Designing a nanobody against a Nocardia DUF397 domain-containing protein

Target sequence: MTTRLRPGWRKSSYSSNGGASCVEVKFAGASVFVRDSKYLRDPANNPAAQPIIELRAADWPHFLTLAVGRTTTPVAGLRSLTRHADDSITITATDGTSLTYTPDEWTAFLAGIRAGEFAAA

Starting nanobody, numbered sequentially: QVQLQESGGGLVQAGGSLRLSCAASGYTSSIRAMAWYRQAPGKEREFVAAILKSGNTFYADSVKGRFTISRDNAKNTVYLQMNSLKPEDTAVYYCAAFAYEGLEFVTYWGQGTQVTVSS

Folding the sequences together gives this model.
Amino acid sequence: MTTRLRPGWRKSSYSSNGGASCVEVKFAGASVFVRDSKYLRDPANNPAAQPIIELRAADWPHFLTLAVGRTTTPVAGLRSLTRHADDSITITATDGTSLTYTPDEWTAFLAGIRAGEFAAA
Amino acid sequence: QVQLQESGGGLVQAGGSLRLSCAASGYTSSIRAMAWYRQAPGKEREFVAAILKSGNTFYADSVKGRFTISRDNAKNTVYLQMNSLKPEDTAVYYCAAFAYEGLEFVTYWGQGTQVTVSS
Repeated sequence: MTTRLRPGWRKSSYSSNGGASCVEVKFAGASVFVRDSKYLRDPANNPAAQPIIELRAADWPHFLTLAVGRTTTPVAGLRSLTRHADDSITITATDGTSLTYTPDEWTAFLAGIRAGEFAAA
Repeated sequence: QVQLQESGGGLVQAGGSLRLSCAASGYTSSIRAMAWYRQAPGKEREFVAAILKSGNTFYADSVKGRFTISRDNAKNTVYLQMNSLKPEDTAVYYCAAFAYEGLEFVTYWGQGTQVTVSS
């Protein structure tokens, strides 16, 4: 299932600062890409090396269900999604790519999911 | 296990102000964000403003500069100060709380409070 809303990266309405610190999602045909906008805030980070997790678009609804905690069933393409004691989140893809989000970033993303901002059309 | 009670709605002339309140009770320590939404007749519910547990705030473009969300942590109450009200702000305003219940991230809704802005 593929959501087609815009060609660029999308963030939740609850994200704080025009994309500088948030979960970003890009819908691109059969794939959905996820990245961390704060990676680029550090000028020492190489933009060409930005970690990006790729999921199949067909698996995206399952990912959303896992993210909000309605299931514990593993999602194809992810090794883990861990909520830490401080509510920060680490997502690790099966290829080892890892993204870590602050509590604010993750809460904003989840609120966006609950508001239907990332659901398939 | 979170209950939300809105208050402060009413009838006001364009250019006027109202302050909405949303008091949370029950298992409020699980709340990670509170927000205001609104729904006008014949339209979908839309986001207005949110405040995260950290205190960070966010606003829909249509209300920036006119509305302010704030929180009193001691009272578990969130406020929406609405200034420079316009007829298009007329809607039922809903308080929402986003909370963890165990592993699940859930949304609680209030019953809504009517705001009517006359020309």

Every structure and outcome here is a computer prediction, with nothing measured in the lab.

1. The model says changing binder serine 54 to asparagine and tyrosine 100 to glutamine greatly weakens the interface. Ser54 normally hydrogen-bonds to target Asp104, and Tyr100 rests against target Arg83 and Leu110. The mutant cannot be placed reliably, and either replacement could be responsible.

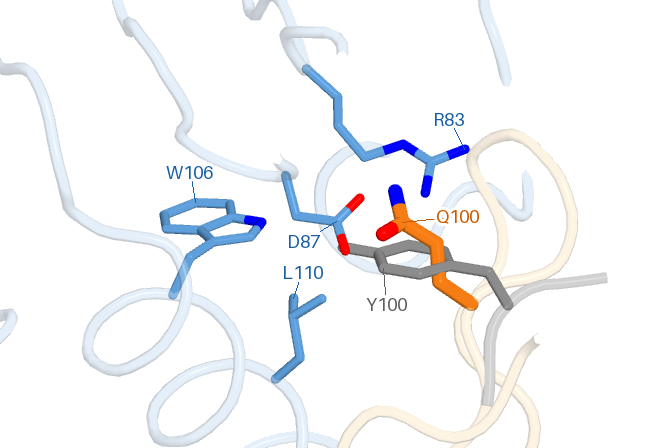
Tyrosine 100 to glutamine overlaid on the earlier pose, with the old side chain gray, the new one orange, and target Arg83 and Leu110 blue. Throughout, dashed lines are the polar contacts of just the one model drawn; the description keeps to bonds found in a majority of the models.

2. With glutamate 104 to aspartate and phenylalanine 105 to histidine in place, predicted engagement is far worse. The new geometry is uncertain. Shortening Glu104 may strain its salt bridge to target Arg70, while polar histidine may poorly replace Phe105 against target Val68, Leu110 and Arg114.

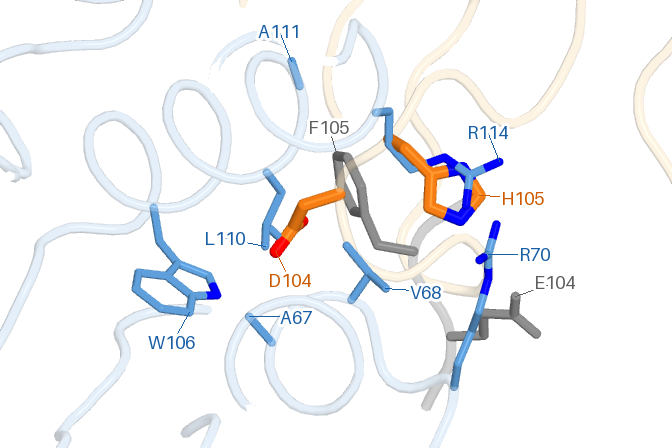
Glutamate 104 to aspartate and phenylalanine 105 to histidine, overlaid near target Val68, Arg70 and Leu110.

3. For the mutant combining arginine 32 to serine and phenylalanine 98 to glutamate, computed binding is much poorer. No dependable pose emerges. Serine cannot reproduce Arg32's salt bridge to target Asp87, and glutamate puts charge where a ring meets target Tyr14, Ala111 and Arg114.

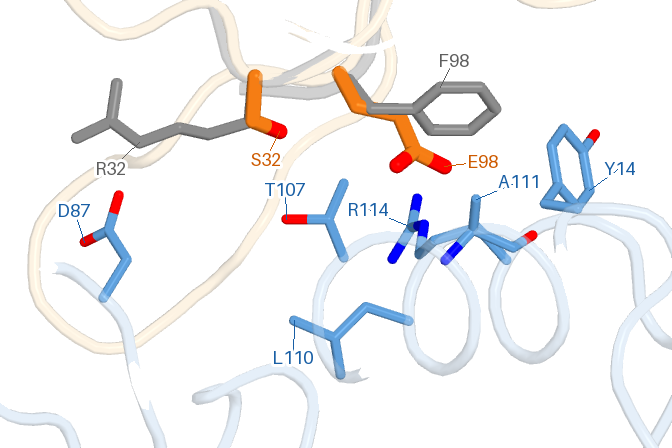
Arginine 32 to serine and phenylalanine 98 to glutamate, overlaid near target Tyr14, Asp87 and Ala111.

4. Change leucine 103 to serine on the binder, and predicted affinity rises, making this the running best. Both residues only graze target Val68, Gly69 and Arg83. Binder Ala35 gains contact with target Tyr14, while Arg32 loses packing against target Asp87. These contacts offer no clear explanation, though a small polar residue may suit this loosely packed spot.

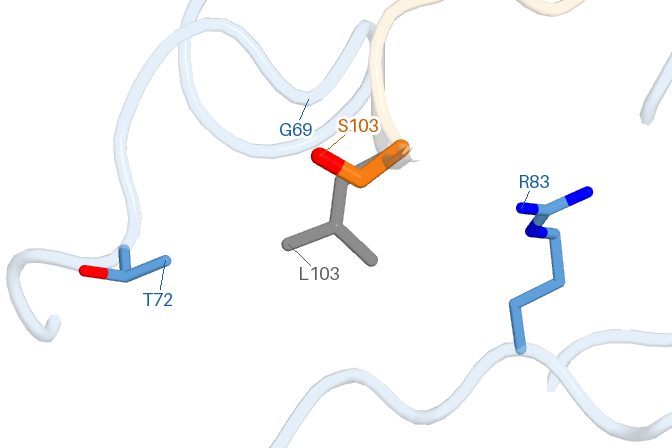
Leucine 103 to serine, near target Gly69, Thr72 and Arg83.

5. Bearing arginine 32 to aspartate, phenylalanine 58 to tyrosine and phenylalanine 98 to glutamate, the binder is expected to bind far less strongly. Its placement is unresolved. Aspartate may repel target Asp87, and the ring at 98 is gone again, so the extra hydroxyl at 58, near target Tyr14 to Ser16, cannot be judged separately.

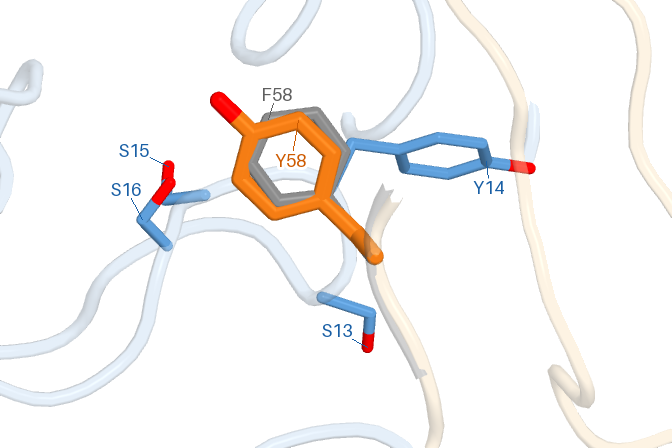
Phenylalanine 58 to tyrosine, overlaid near target Tyr14, Ser15 and Ser16.

6. The model says leucine 52 to phenylalanine leaves the interface about as strong as before. Leucine contacts target Asp104, and the ring additionally reaches target Tyr14, Thr107 and Ala108. Losses elsewhere, including binder Phe98 against target Arg114, may offset that gain. The replacement is not kept here.

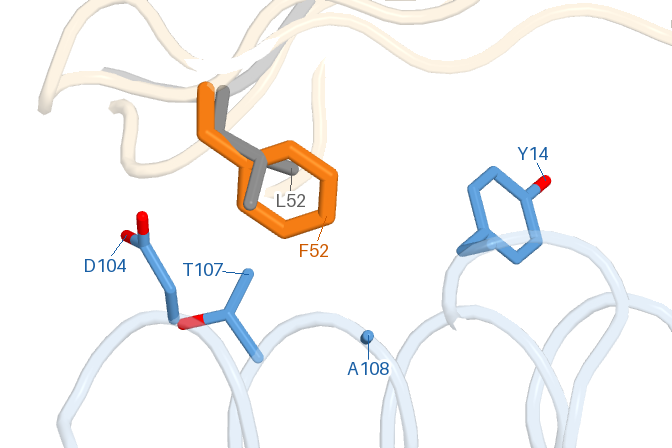
Leucine 52 to phenylalanine, near target Tyr14, Asp104, Thr107 and Ala108.

7. With binder threonine 57 to serine and threonine 107 to tyrosine in place, modelled engagement falls far below the running best. The mutant has no trustworthy pose. Thr57 has no steady contact to lose, whereas binder Thr107 hydrogen-bonds to target Arg114, making that replacement the likelier cause.

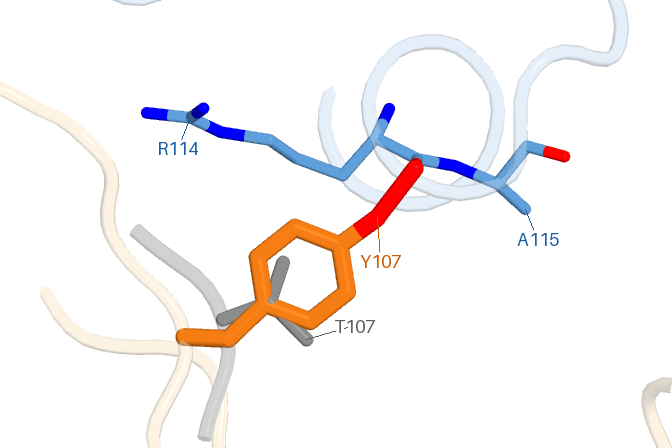
Binder threonine 107 to tyrosine, near target Arg114 and Ala115.

8. For the mutant with phenylalanine 98 to glutamate and threonine 107 to valine, predicted binding is far worse. Its contacts are uncertain. Valine matches threonine's size but lacks the hydroxyl for bonding to target Arg114, and glutamate gives up aromatic packing against target Tyr14. Either loss could matter.

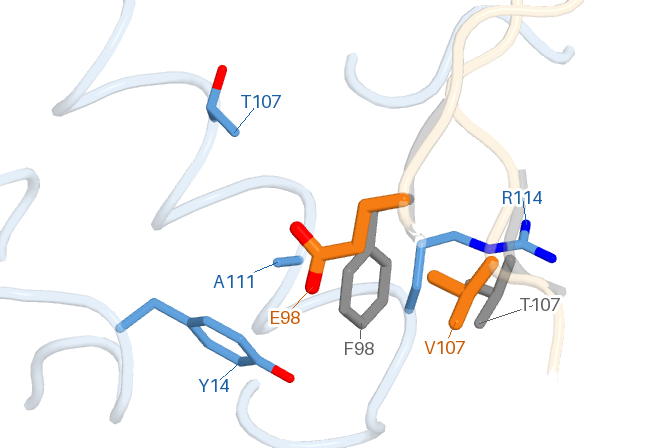
Phenylalanine 98 to glutamate and threonine 107 to valine, overlaid near target Tyr14 and Arg114.

9. Change leucine 52 to lysine, glycine 102 to glutamate and serine 103 to glutamine, and computed affinity drops sharply. Lysine near target Asp104 and glutamate near target Arg83 look complementary, yet no convincing complex forms. One possibility is that the loop needs glycine's flexibility to make its backbone hydrogen bond to Arg83.

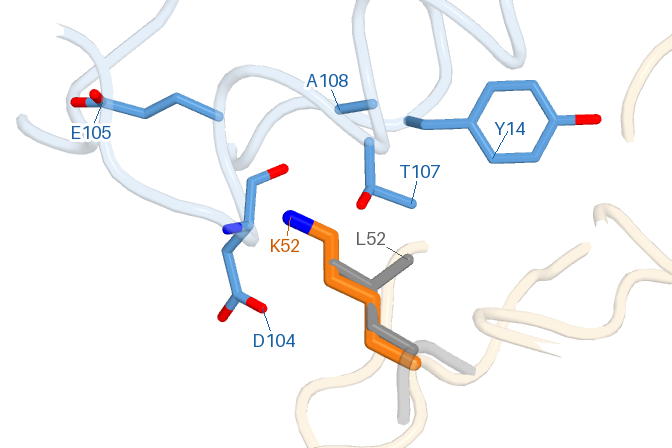
Leucine 52 to lysine, overlaid near target Tyr14, Asp104 and Glu105.

10. Bearing threonine 107 to tyrosine alone, the binder is predicted to bind much less strongly. Tyrosine leans against target Arg114 instead of hydrogen-bonding to it, and binder Phe105 loses its packing there. Arg114 gains a salt bridge from binder Glu104 and a backbone hydrogen bond from Phe105, apparently without compensating. This replacement could by itself account for mutant 7.

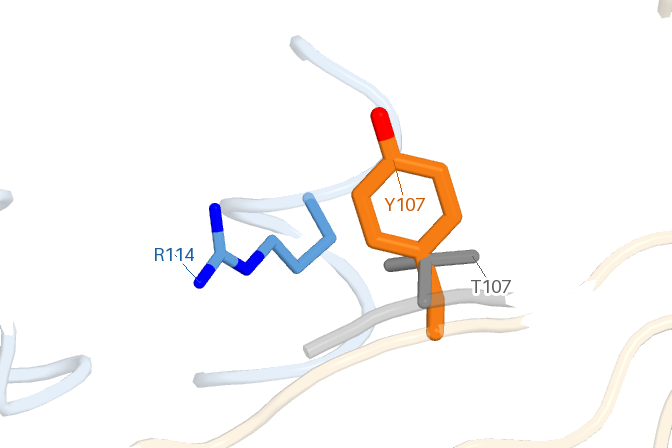
Binder threonine 107 to tyrosine, beside target Arg114.

11. The model says arginine 32 to lysine, tyrosine 100 to glutamine and glutamate 104 to isoleucine together weaken the interface severely. No reliable arrangement is found. Lysine preserves the charge, but losing the ring against target Arg83 and Leu110 and the salt bridge to target Arg70 plausibly hurts.

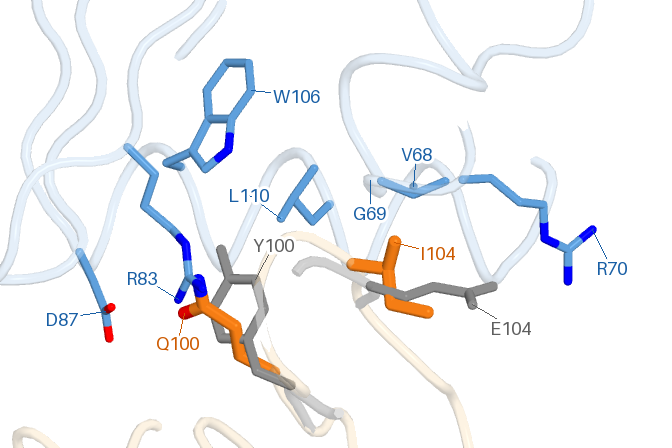
Tyrosine 100 to glutamine and glutamate 104 to isoleucine, overlaid near target Arg70, Arg83 and Leu110.

12. With leucine 52 to phenylalanine, tyrosine 59 to glutamine and phenylalanine 98 to tryptophan in place, predicted engagement improves, and all three carry forward. Phe52 covers target Asp104, Thr107 and Ala108, Trp98 meets target Tyr14 and Ala111, and position 59 still has no steady contact. Binder Ser103 gains a hydrogen bond to the target Gly69 backbone, although some framework packing is lost. Since Phe52 alone is neutral, the gain probably involves the other replacements or the combination.

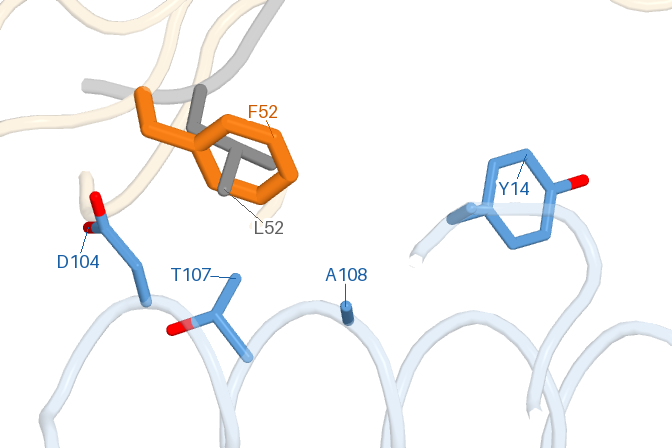
Leucine 52 to phenylalanine, beside target Tyr14, Asp104, Thr107 and Ala108.

13. For the mutant with serine 103 to valine and phenylalanine 105 to tyrosine, modelled binding is far worse. Valine loses the hydrogen bond to target Gly69. Tyr105 keeps its backbone hydrogen bonds but stops packing against target Val68 and Arg114, perhaps because its hydroxyl fits poorly. The two effects cannot be separated.

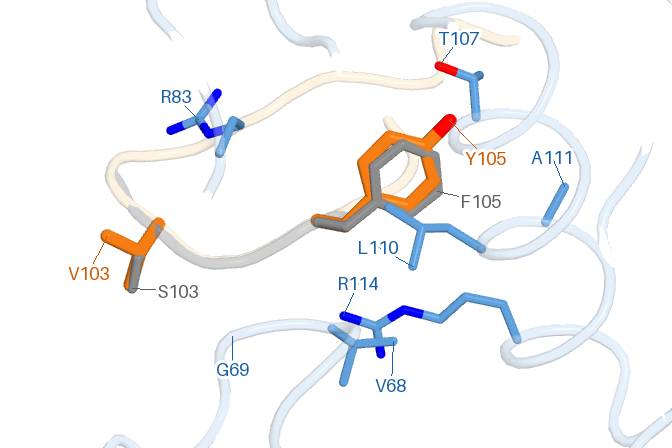
Serine 103 to valine and phenylalanine 105 to tyrosine, near target Val68, Gly69 and Arg114.

14. Change tyrosine 100 to leucine, and predicted affinity decreases relative to the running best. Leucine only brushes target Arg83 and no longer reaches target Leu110, while binder Ser103 loses its bond to target Gly69. Hydrophobicity alone seems insufficient without the ring's reach and flat face.

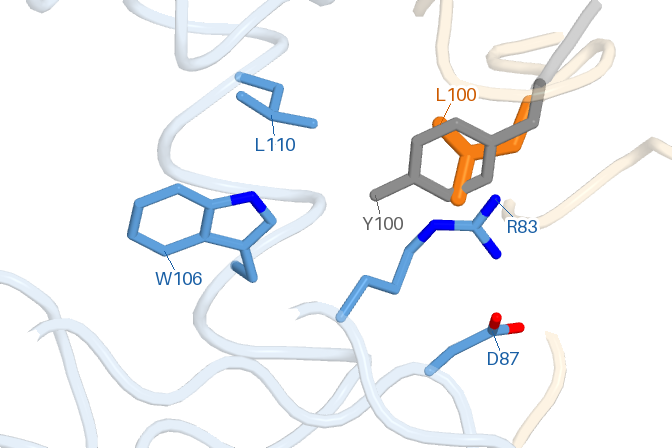
Tyrosine 100 to leucine, near target Arg83, Trp106 and Leu110.

15. Bearing serine 54 to glycine, asparagine 56 to serine and tryptophan 98 to glutamate, the binder is expected to bind far more weakly. Gly54 bonds to target Asp104 through its backbone, but position 56 loses its hydrogen bond there. Glu98 retains target Ala111 and loses Tyr14. A new salt bridge from binder Arg32 to Asp104 apparently cannot make up the difference.

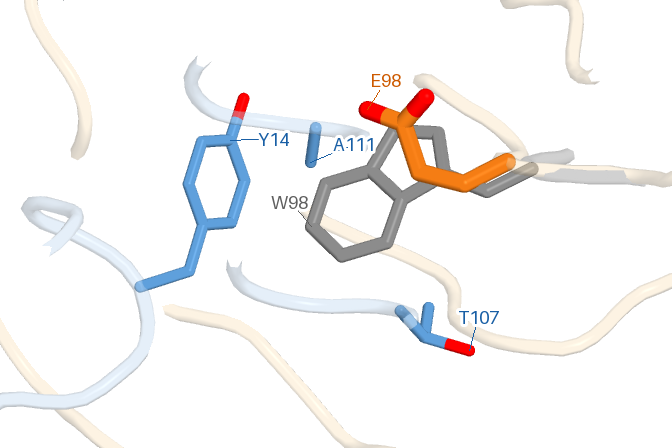
Tryptophan 98 to glutamate, near target Tyr14, Thr107 and Ala111.

16. The model says threonine 57 to serine with phenylalanine 58 to threonine strengthens the interface, and both are kept. Phe58 lies against target Tyr14 and Ser16, whereas Thr58 retains Tyr14 and hydrogen-bonds to the target Ser15 backbone. Ser57 only skims Ser16. The new bond is a plausible reason, though neither replacement is tested alone.

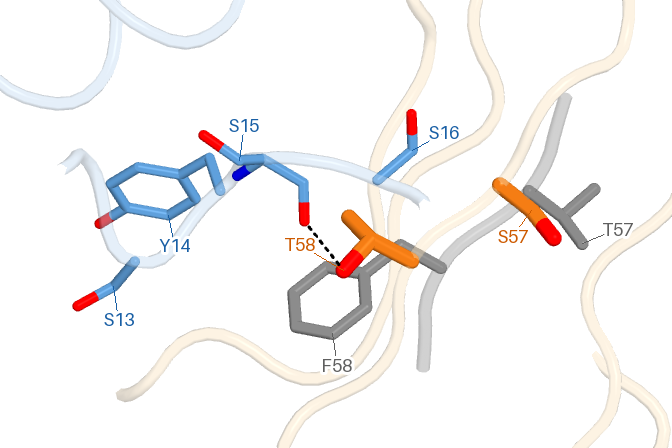
Threonine 57 to serine and phenylalanine 58 to threonine, near target Tyr14, Ser15 and Ser16.

17. With phenylalanine 52 to histidine, threonine 58 to serine and tryptophan 98 to isoleucine in place, computed engagement is far worse. The pose is uncertain, but all three reduce nonpolar surface, probably loosening the fit around target Tyr14 and the helix carrying target Ala108 and Ala111.

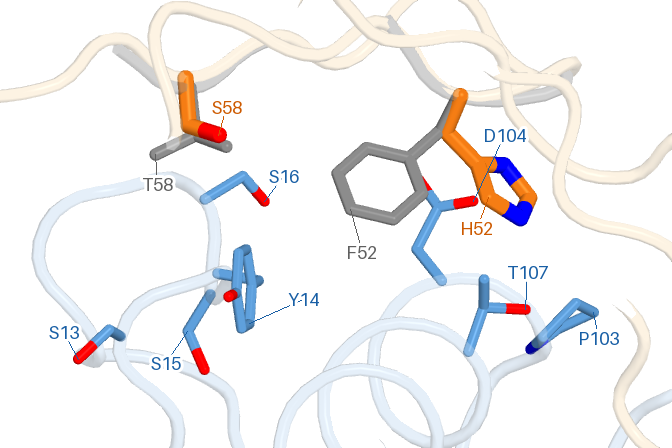
Phenylalanine 52 to histidine and threonine 58 to serine, overlaid near target Tyr14, Ser15 and Asp104.

The overall best is mutant 16, predicted to bind far better than the start, with a confidently modelled interface. It carries Phe52, Ser57, Thr58, Gln59, Trp98 and Ser103.

Final sequence: QVQLQESGGGLVQAGGSLRLSCAASGYTSSIRAMAWYRQAPGKEREFVAAIFKSGNSTQADSVKGRFTISRDNAKNTVYLQMNSLKPEDTAVYYCAAWAYEGSEFVTYWGQGTQVTVSS

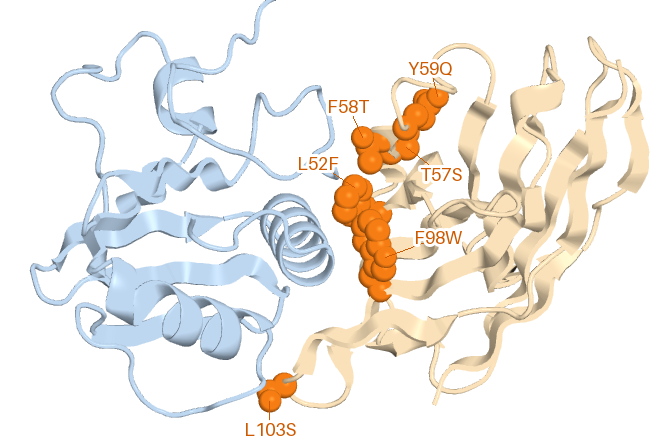
The final complex, with the target pale blue, the binder pale orange and side chains that differ from the start as orange spheres.

The predictions favor an aromatic core in the binder's CDR3 loop: tryptophan or phenylalanine at 98 against target Tyr14 and Ala111, tyrosine at 100 against target Arg83 and Leu110, and phenylalanine at 105 against target Leu110 and Arg114. In CDR2, position 52 accepts leucine or phenylalanine.

Around that core, they favor small polar side chains: binder Thr58, Ser103 and Thr107 facing target Ser15, Gly69 and Arg114 respectively, and binder Ser54 and Asn56 facing target Asp104. The best design also keeps Gly102 bonded to target Arg83, and salt bridges from Arg32 and Glu104 to target Asp87 and Arg70.

Single replacements argue most directly against leucine at binder positions 100 and 103, and tyrosine at 107. Glutamate at 98 also looks worth avoiding, since every mutant carrying it fares far worse, though it always comes with other changes.